A tryptophan on a β-strand of the target, a bacterial RelE-family toxin, marks the site where an 81-residue minibinder pairs its first strand with the target's sheet. The binder's first helix covers a neighboring, largely hydrophobic surface.

Target sequence: MQYPDAEQPLKAWVDEAKNAQWRSPHDIKEKYKNASILKNNRVVFNIKGNEYRLIVSIFYPAGWLYIKFIGTHKQYDTIDANIIELKEFKK

Starting binder: MQILMDEKKPPNKEIVIVLIKVLLNEAVDSEDFMLLESIKKVMKRFSRKDKLEVLKSVYEDQKGSKNFDIYLEFYKEVENQ

This is the structural model for those sequences.
Amino acid sequence: MQYPDAEQPLKAWVDEAKNAQWRSPHDIKEKYKNASILKNNRVVFNIKGNEYRLIVSIFYPAGWLYIKFIGTHKQYDTIDANIIELKEFKK
Amino acid sequence: MQILMDEKKPPNKEIVIVLIKVLLNEAVDSEDFMLLESIKKVMKRFSRKDKLEVLKSVYEDQKGSKNFDIYLEFYKEVENQ
Repeated sequence: MQYPDAEQPLKAWVDEAKNAQWRSPHDIKEKYKNASILKNNRVVFNIKGNEYRLIVSIFYPAGWLYIKFIGTHKQYDTIDANIIELKEFKK
Repeated sequence: MQILMDEKKPPNKEIVIVLIKVLLNEAVDSEDFMLLESIKKVMKRFSRKDKLEVLKSVYEDQKGSKNFDIYLEFYKEVENQ
């Protein structure tokens, strides 16, 4: 399995997000000072320091968080974080 | 927060597989059927090889766990896609 070093940082992020009640971007920035707040209720989290980027979109009224992208910082530099969706698997 | 995966575009890349393994274990452990359904929809677009990689890895994490029956139902549903 590639990226075994991402597993524990992702588990930690999932635990935090699952238990959080983020009502606005302000609540996220209080805990994740390095998170980037984007258009269309998107947020970019740094995972394992600067190694990985996780992009989500958040529907704040219901507390729903949708995973839009996960990748290395190099992969992140090749996409538009404001519009990216999870990509189709290819052969 | 209720974590969901967007089912419109299937995941790609090896790191998406790592995230799915983490989310699947969490969903089984916490009986989060909403998350389980969203993972199932995303996995529809996985190759058979990638489905089995996720399923076998999480099987090893969940065998003997209190929610193993929930995991086995998920396994069966994804395997039969």

All structures and binding outcomes here are computed, not measured. Each mutant carries replacements in the template, the best binder so far.

## Mutant 1: Arg45Tyr

Arg45, in the binder's second helix, only grazes target Phe89. Modeling suggests that, upon Arg45Tyr, the binder gains affinity, and this mutant becomes the template. The tyrosine has no lasting target contact, so the interface does not explain the gain.

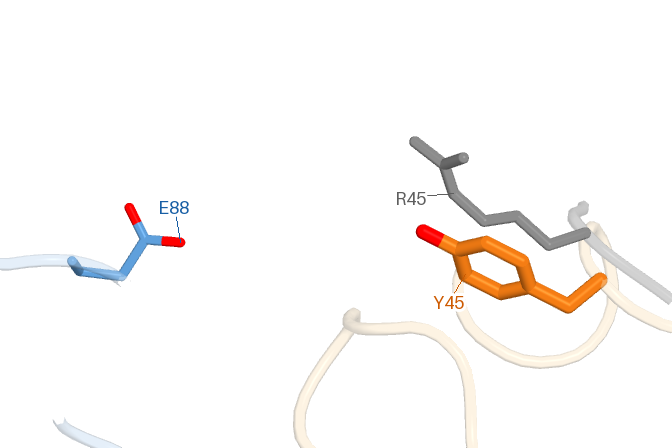
Arg45Tyr near target Glu88, with the old side chain gray, the new one orange and target residues blue. Only one of the repeated predictions is pictured each time, with dashes for its possible hydrogen bonds; the text follows the consensus of the predictions, so the two can differ.

## Mutant 2: Lys8Ile+Glu26Gln

Loop residue Lys8 lies against target Lys87 and Glu88. Glu26, in the first helix, touches target Val14 and forms a salt bridge with Lys18, close to the like-charged Asp15. Predicted binding stays put, and the template is kept. Ile8 meets target Ile67 and Leu86. Gln26 gives up both attraction and repulsion, which may cancel.

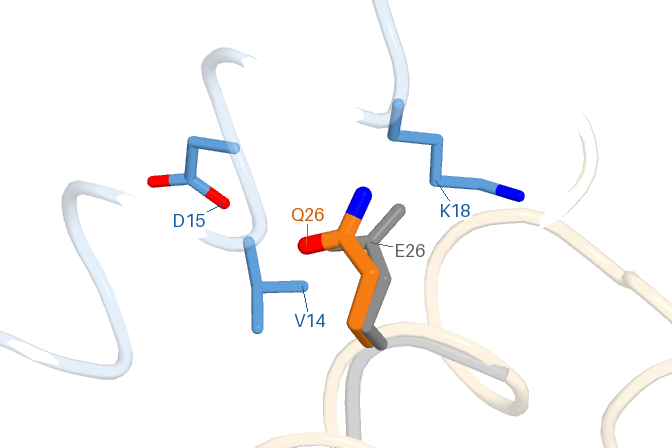
Glu26Gln beside target Val14, Asp15 and Lys18.

## Mutant 3: Pro11Val+Val22Met

Loop residue Pro11 touches target Phe69, and Val22, in the first helix, rests on target Lys11 and Val14. Against the template, predicted binding is weaker. Val11 keeps its partner, while Met22 also reaches target Glu7 and Leu10. Crowding by methionine or loss of proline's rigidity could be responsible.

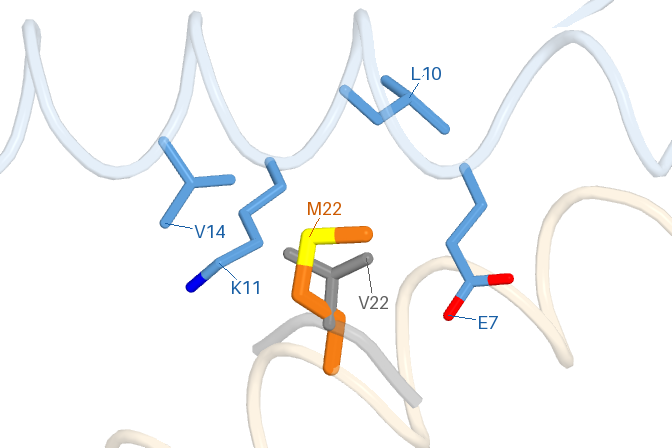
Val22Met with target Glu7, Leu10, Lys11 and Val14.

## Mutant 4: Asn12Ile+Val22His

Loop residue Asn12 hydrogen-bonds to target Gln75, and Val22 faces the target helix. This mutant's predicted affinity decreases sharply. No reliable binding arrangement emerges, so a lost hydrogen bond and a buried polar ring are only possible causes.

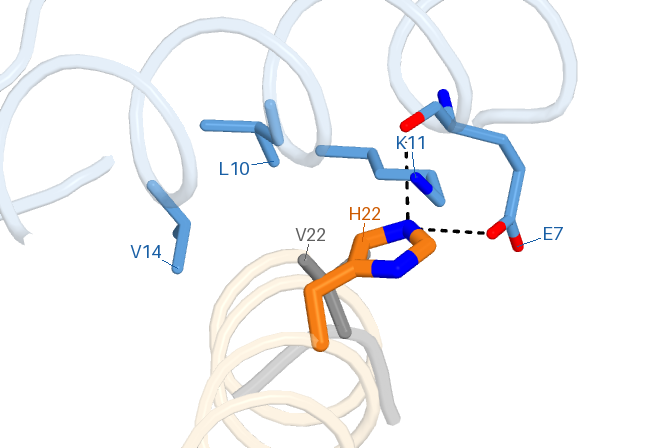
Val22His with target Glu7, Leu10, Lys11 and Val14.

## Mutant 5: Ile15Phe+Glu26Gln

Ile15, in the first helix, sits among target Tyr3, Tyr52, Ile70 and Gly71, while Glu26 pairs with target Lys18. The modeled interaction is severely undermined. Phe15 adds target Ala6, but the salt bridge and some packing by binder Glu14, Val16 and Val18 disappear. Glu26Gln is tolerated in mutant 2, so the ring or the combination may unsettle the helix.

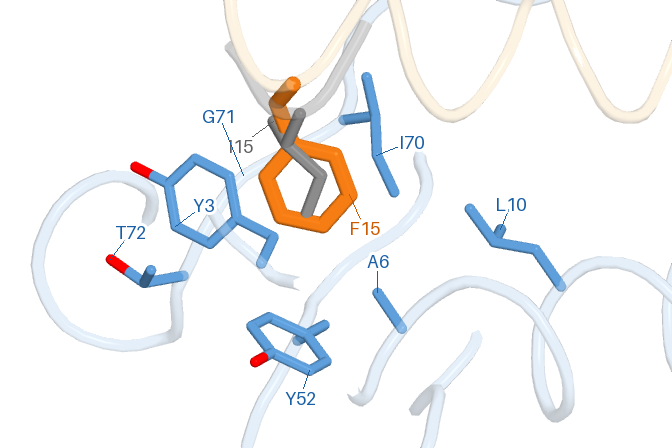
Ile15Phe among target Tyr3, Ala6, Tyr52 and Ile70.

## Mutant 6: Lys8Tyr+Val18Trp

Lys8 touches target Lys87 and Glu88, and Val18, in the first helix, fits against target Met1, Tyr3, Ala6 and Glu7. Predicted binding drops. Tyr8 only brushes target Glu85. Trp18 hydrogen-bonds to the backbone of target Gln2 and Tyr3 but leaves Ala6, perhaps being too large for valine's niche.

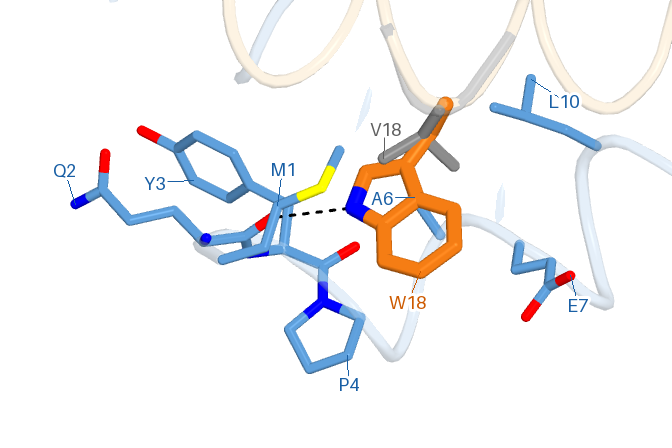
Val18Trp with target Met1, Gln2, Tyr3, Ala6 and Glu7.

## Mutant 7: Lys21Met+Val22Tyr

In the first helix, Lys21 touches target Met1, and Val22 touches target Lys11 and Val14. Modeling suggests that the binder loses much of its affinity. It can no longer be placed on the target with confidence. All three larger residues at position 22 accompany losses, suggesting limited room, although none is tested alone.

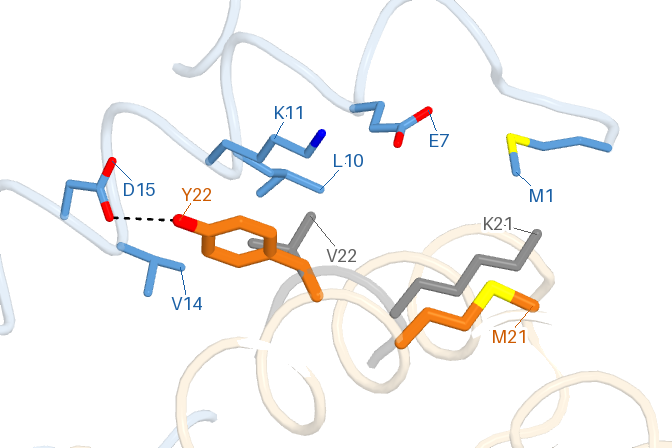
Lys21Met+Val22Tyr facing target Met1, Glu7, Lys11 and Val14.

## Mutant 8: Asp6Gln+Glu14Leu

Asp6, just past the binder's strand, makes a backbone hydrogen bond with target Ile67 and a salt bridge with Lys68. Helical Glu14 touches target Gln2 and Tyr3. Predicted binding goes down. Leu14 keeps those neighbors, whereas Gln6 loses both polar links, probably loosening the end of the strand pairing.

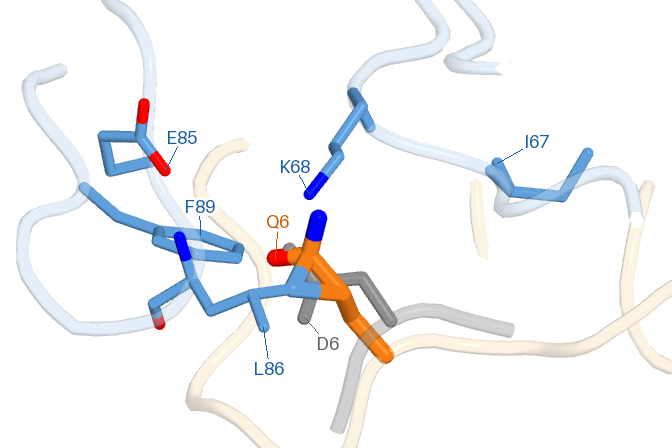
Asp6Gln near target Ile67, Lys68, Glu85 and Leu86.

## Mutant 9: Met1Ser+Gln2Met

Binder Met1 nestles among target Ala17, Ala20, Gln21, Trp22 and Gly63, and strand residue Gln2 lies on target Trp64. Compared with the template, computed binding is weaker. The backbone hydrogen bonds survive, but Ser1 packs only against target Leu65, and binder Met34 leaves target Trp64. Either loss of packing might contribute.

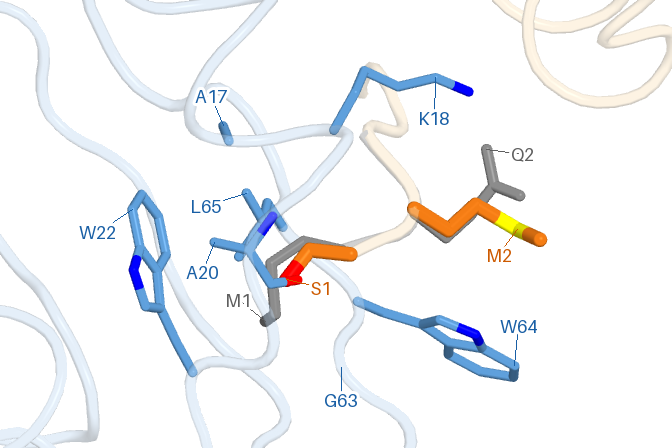
Met1Ser+Gln2Met with target Ala20, Trp22, Trp64 and Leu65.

## Mutant 10: Val18Tyr+Glu26Met

Val18 fits against the target's N-terminal segment, and Glu26 pairs with target Lys18. Predicted affinity decreases greatly. Tyr18 retains only target Tyr3, and Met26 cannot form the salt bridge. As in mutant 6, an aromatic ring at position 18 may fit poorly.

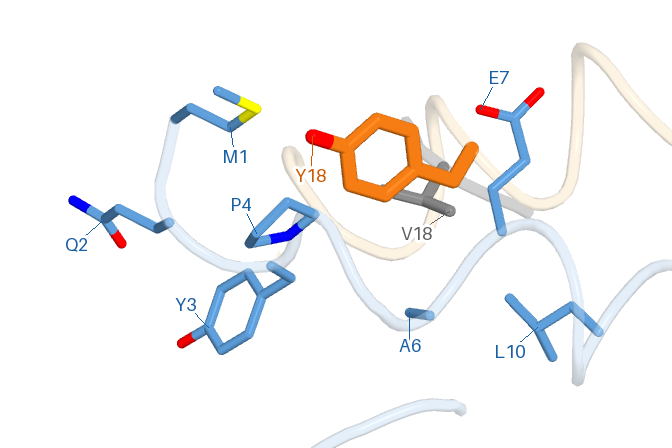
Val18Tyr with target Met1, Tyr3, Ala6 and Glu7.

## Mutant 11: Glu7Met+Ile15Phe

Loop residue Glu7 has no stable target partner, while Ile15 sits by target Tyr3, Tyr52, Ile70 and Gly71. The modeled interaction is reinforced, and both replacements enter the template. Met7 lies against target Ile67, Lys68 and Phe69, and Phe15 again adds target Ala6. Given mutant 5, methionine's new nonpolar packing is a plausible cause, with the ring's value depending on context.

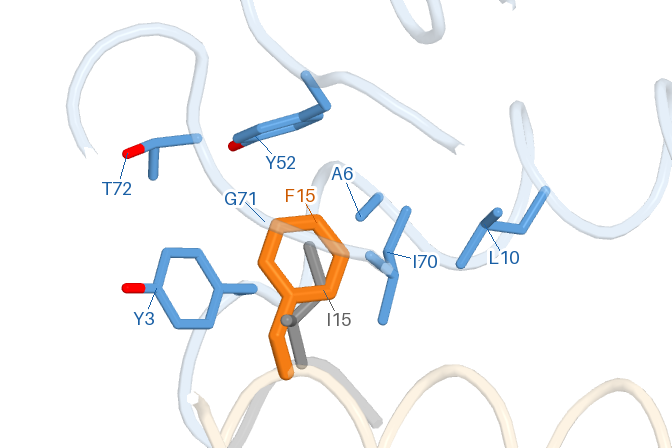
Ile15Phe among target Tyr3, Ala6, Tyr52 and Ile70.

## Mutant 12: Val16Thr

Val16, in the first helix, makes glancing contact with target Ile70. Predicted binding stays level, and the template is unchanged. The similarly shaped threonine keeps that light contact, suggesting that this peripheral position tolerates a hydroxyl.

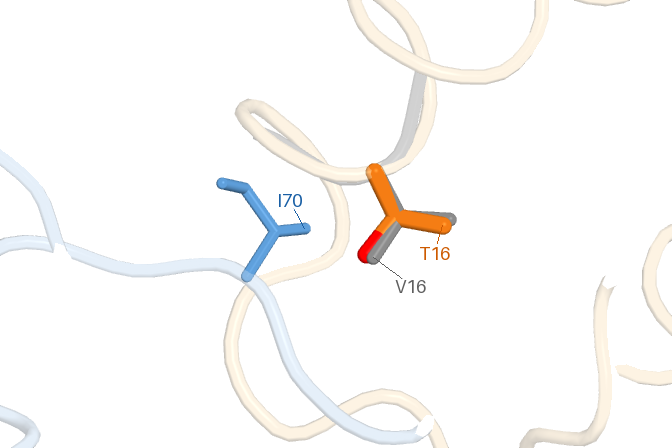
Val16Thr beside target Ile70.

## Mutant 13: Lys41Asn+Tyr45Arg

Neither Lys41 nor Tyr45, both in the second helix, consistently touches the target. Modeling suggests that the binder loses affinity. The new residues also lack stable partners, and although binder Ile17 leaves target Met1, the contacts offer no direct explanation.

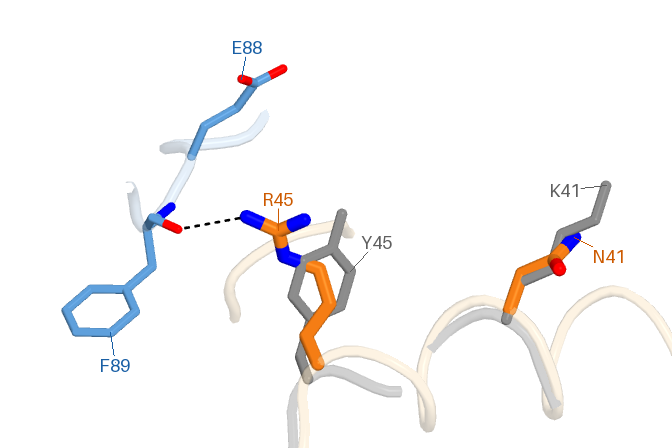
Lys41Asn+Tyr45Arg with target Glu88 and Phe89.

## Mutant 14: Met7Asp+Phe15His

Met7 covers target Ile67 through Phe69, and Phe15 occupies the pocket by target Tyr3 and Tyr52. Predicted binding goes down steeply. Asp7 disengages, and neighboring Asp6 loses its backbone bond to target Ile67. His15 hydrogen-bonds to target Gln75 but leaves Ala6. Polar side chains probably suit these nonpolar patches poorly.

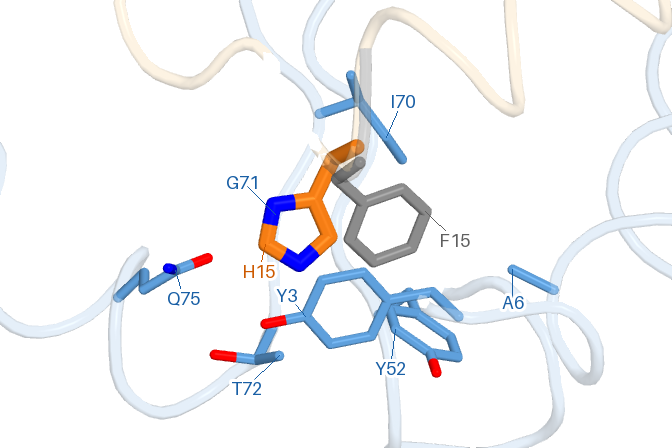
Phe15His among target Tyr3, Tyr52, Ile70 and Gln75.

## Mutant 15: Met1Ser+Leu4Ile

Binder Met1 sits by target Trp22, while strand residue Leu4 touches target Tyr66 and pairs with Leu65 and Ile67. Predicted binding is equivalent to that of the template, which is retained. Both positions keep backbone hydrogen bonds, and Ile4 adds target Trp64. Either methionine is dispensable or the strand-favoring isoleucine compensates.

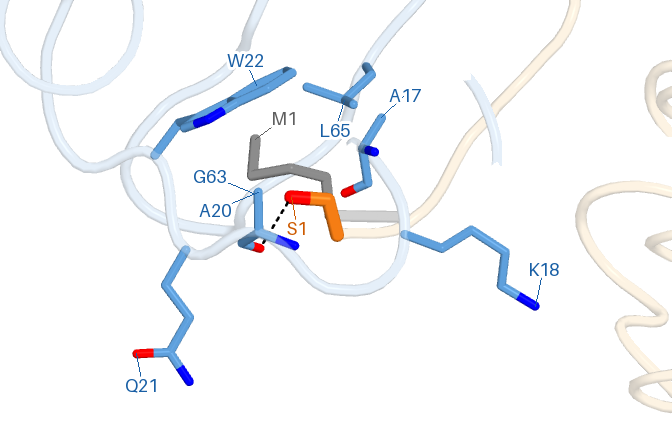
Met1Ser with target Ala17, Ala20, Trp22 and Leu65.

## Mutant 16: Met1Phe+Glu14Met

Binder Met1 makes backbone hydrogen bonds with target Ala17, Lys18 and Ala20, and Glu14 touches target Gln2 and Tyr3. This mutant's predicted affinity decreases. Phe1 reaches target Ile58, Trp64 and Leu65 but loses the Ala20 bond, while Met14 leaves target Tyr3. The extra packing may not repay these losses.

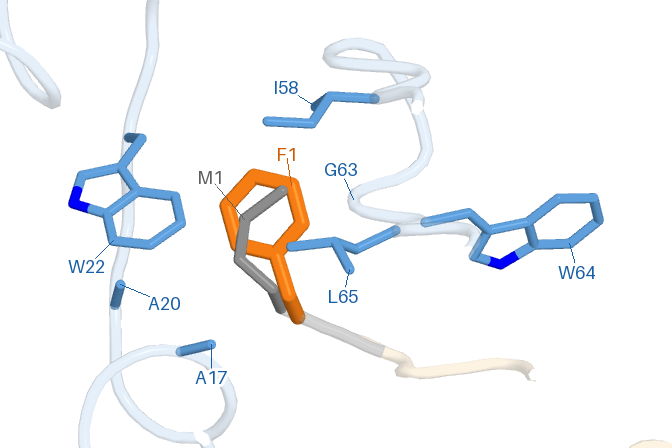
Met1Phe with target Ala20, Trp22, Ile58 and Trp64.

## Mutant 17: Val16Thr+Tyr45Arg

Val16 skims target Ile70, and Tyr45 has no persistent partner. Predicted binding rises, and both replacements are adopted. Neither adds a contact of its own, but binder Lys8 and Lys9 gain backbone hydrogen bonds to target Glu85, and binder Pro11 meets target Ile84. Since Val16Thr alone is neutral and tyrosine outranks arginine in mutant 1, the benefit seems indirect and dependent on context.

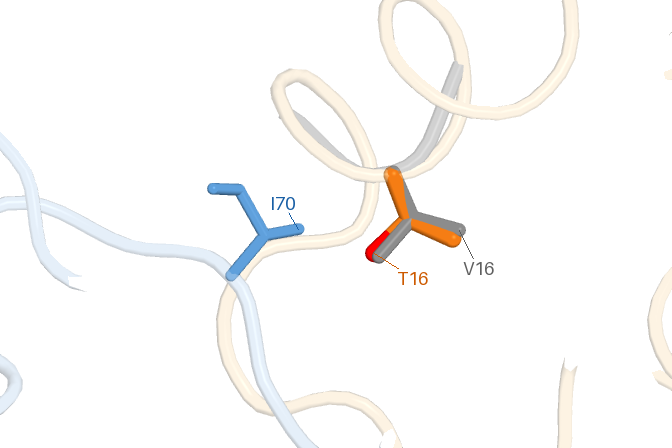
Val16Thr beside target Ile70.

## The resulting design

Mutant 17 is the best overall. It differs from the start by Glu7Met+Ile15Phe+Val16Thr and is predicted to bind far better, with a confidently modeled interface.

Final binder: MQILMDMKKPPNKEFTIVLIKVLLNEAVDSEDFMLLESIKKVMKRFSRKDKLEVLKSVYEDQKGSKNFDIYLEFYKEVENQ

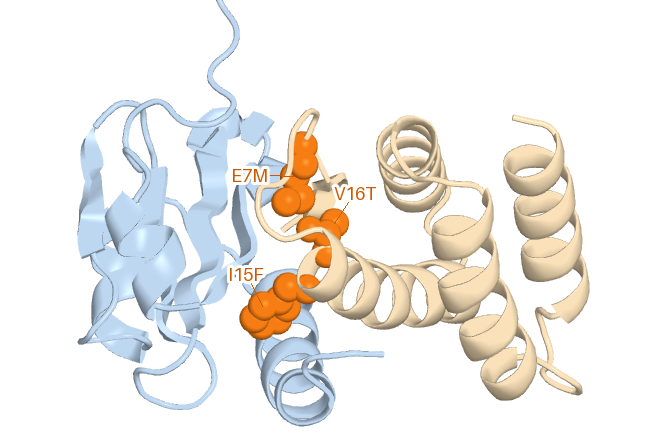
The final complex, with the target pale blue, the binder pale orange and side chains that differ from the start as orange spheres.

## What the target wants

The predictions favor a binder whose first residues pair through their backbone with target Gly63, Leu65 and Ile67, followed by Asp6 for the salt bridge to target Lys68. They also favor nonpolar Met7 over target Ile67 through Phe69, combined with Phe15 by target Tyr3 and Tyr52.

Along the first helix, the preferred design keeps small hydrophobic side chains at positions 18 and 22, with Leu19 and Leu23 covering target Leu10, Val14, Ile67 and Ile70. Binder Lys21 and Glu26 pair with target Glu7 and Lys18, respectively. Position 16 accepts valine or threonine, and position 45 shows no consistent preference.

The predictions disfavor bulky residues at 18 and 22, loss of the charge at 6, and polar replacements at 7 and 15 together. Each of these cautions rests on paired replacements, so individual contributions remain uncertain.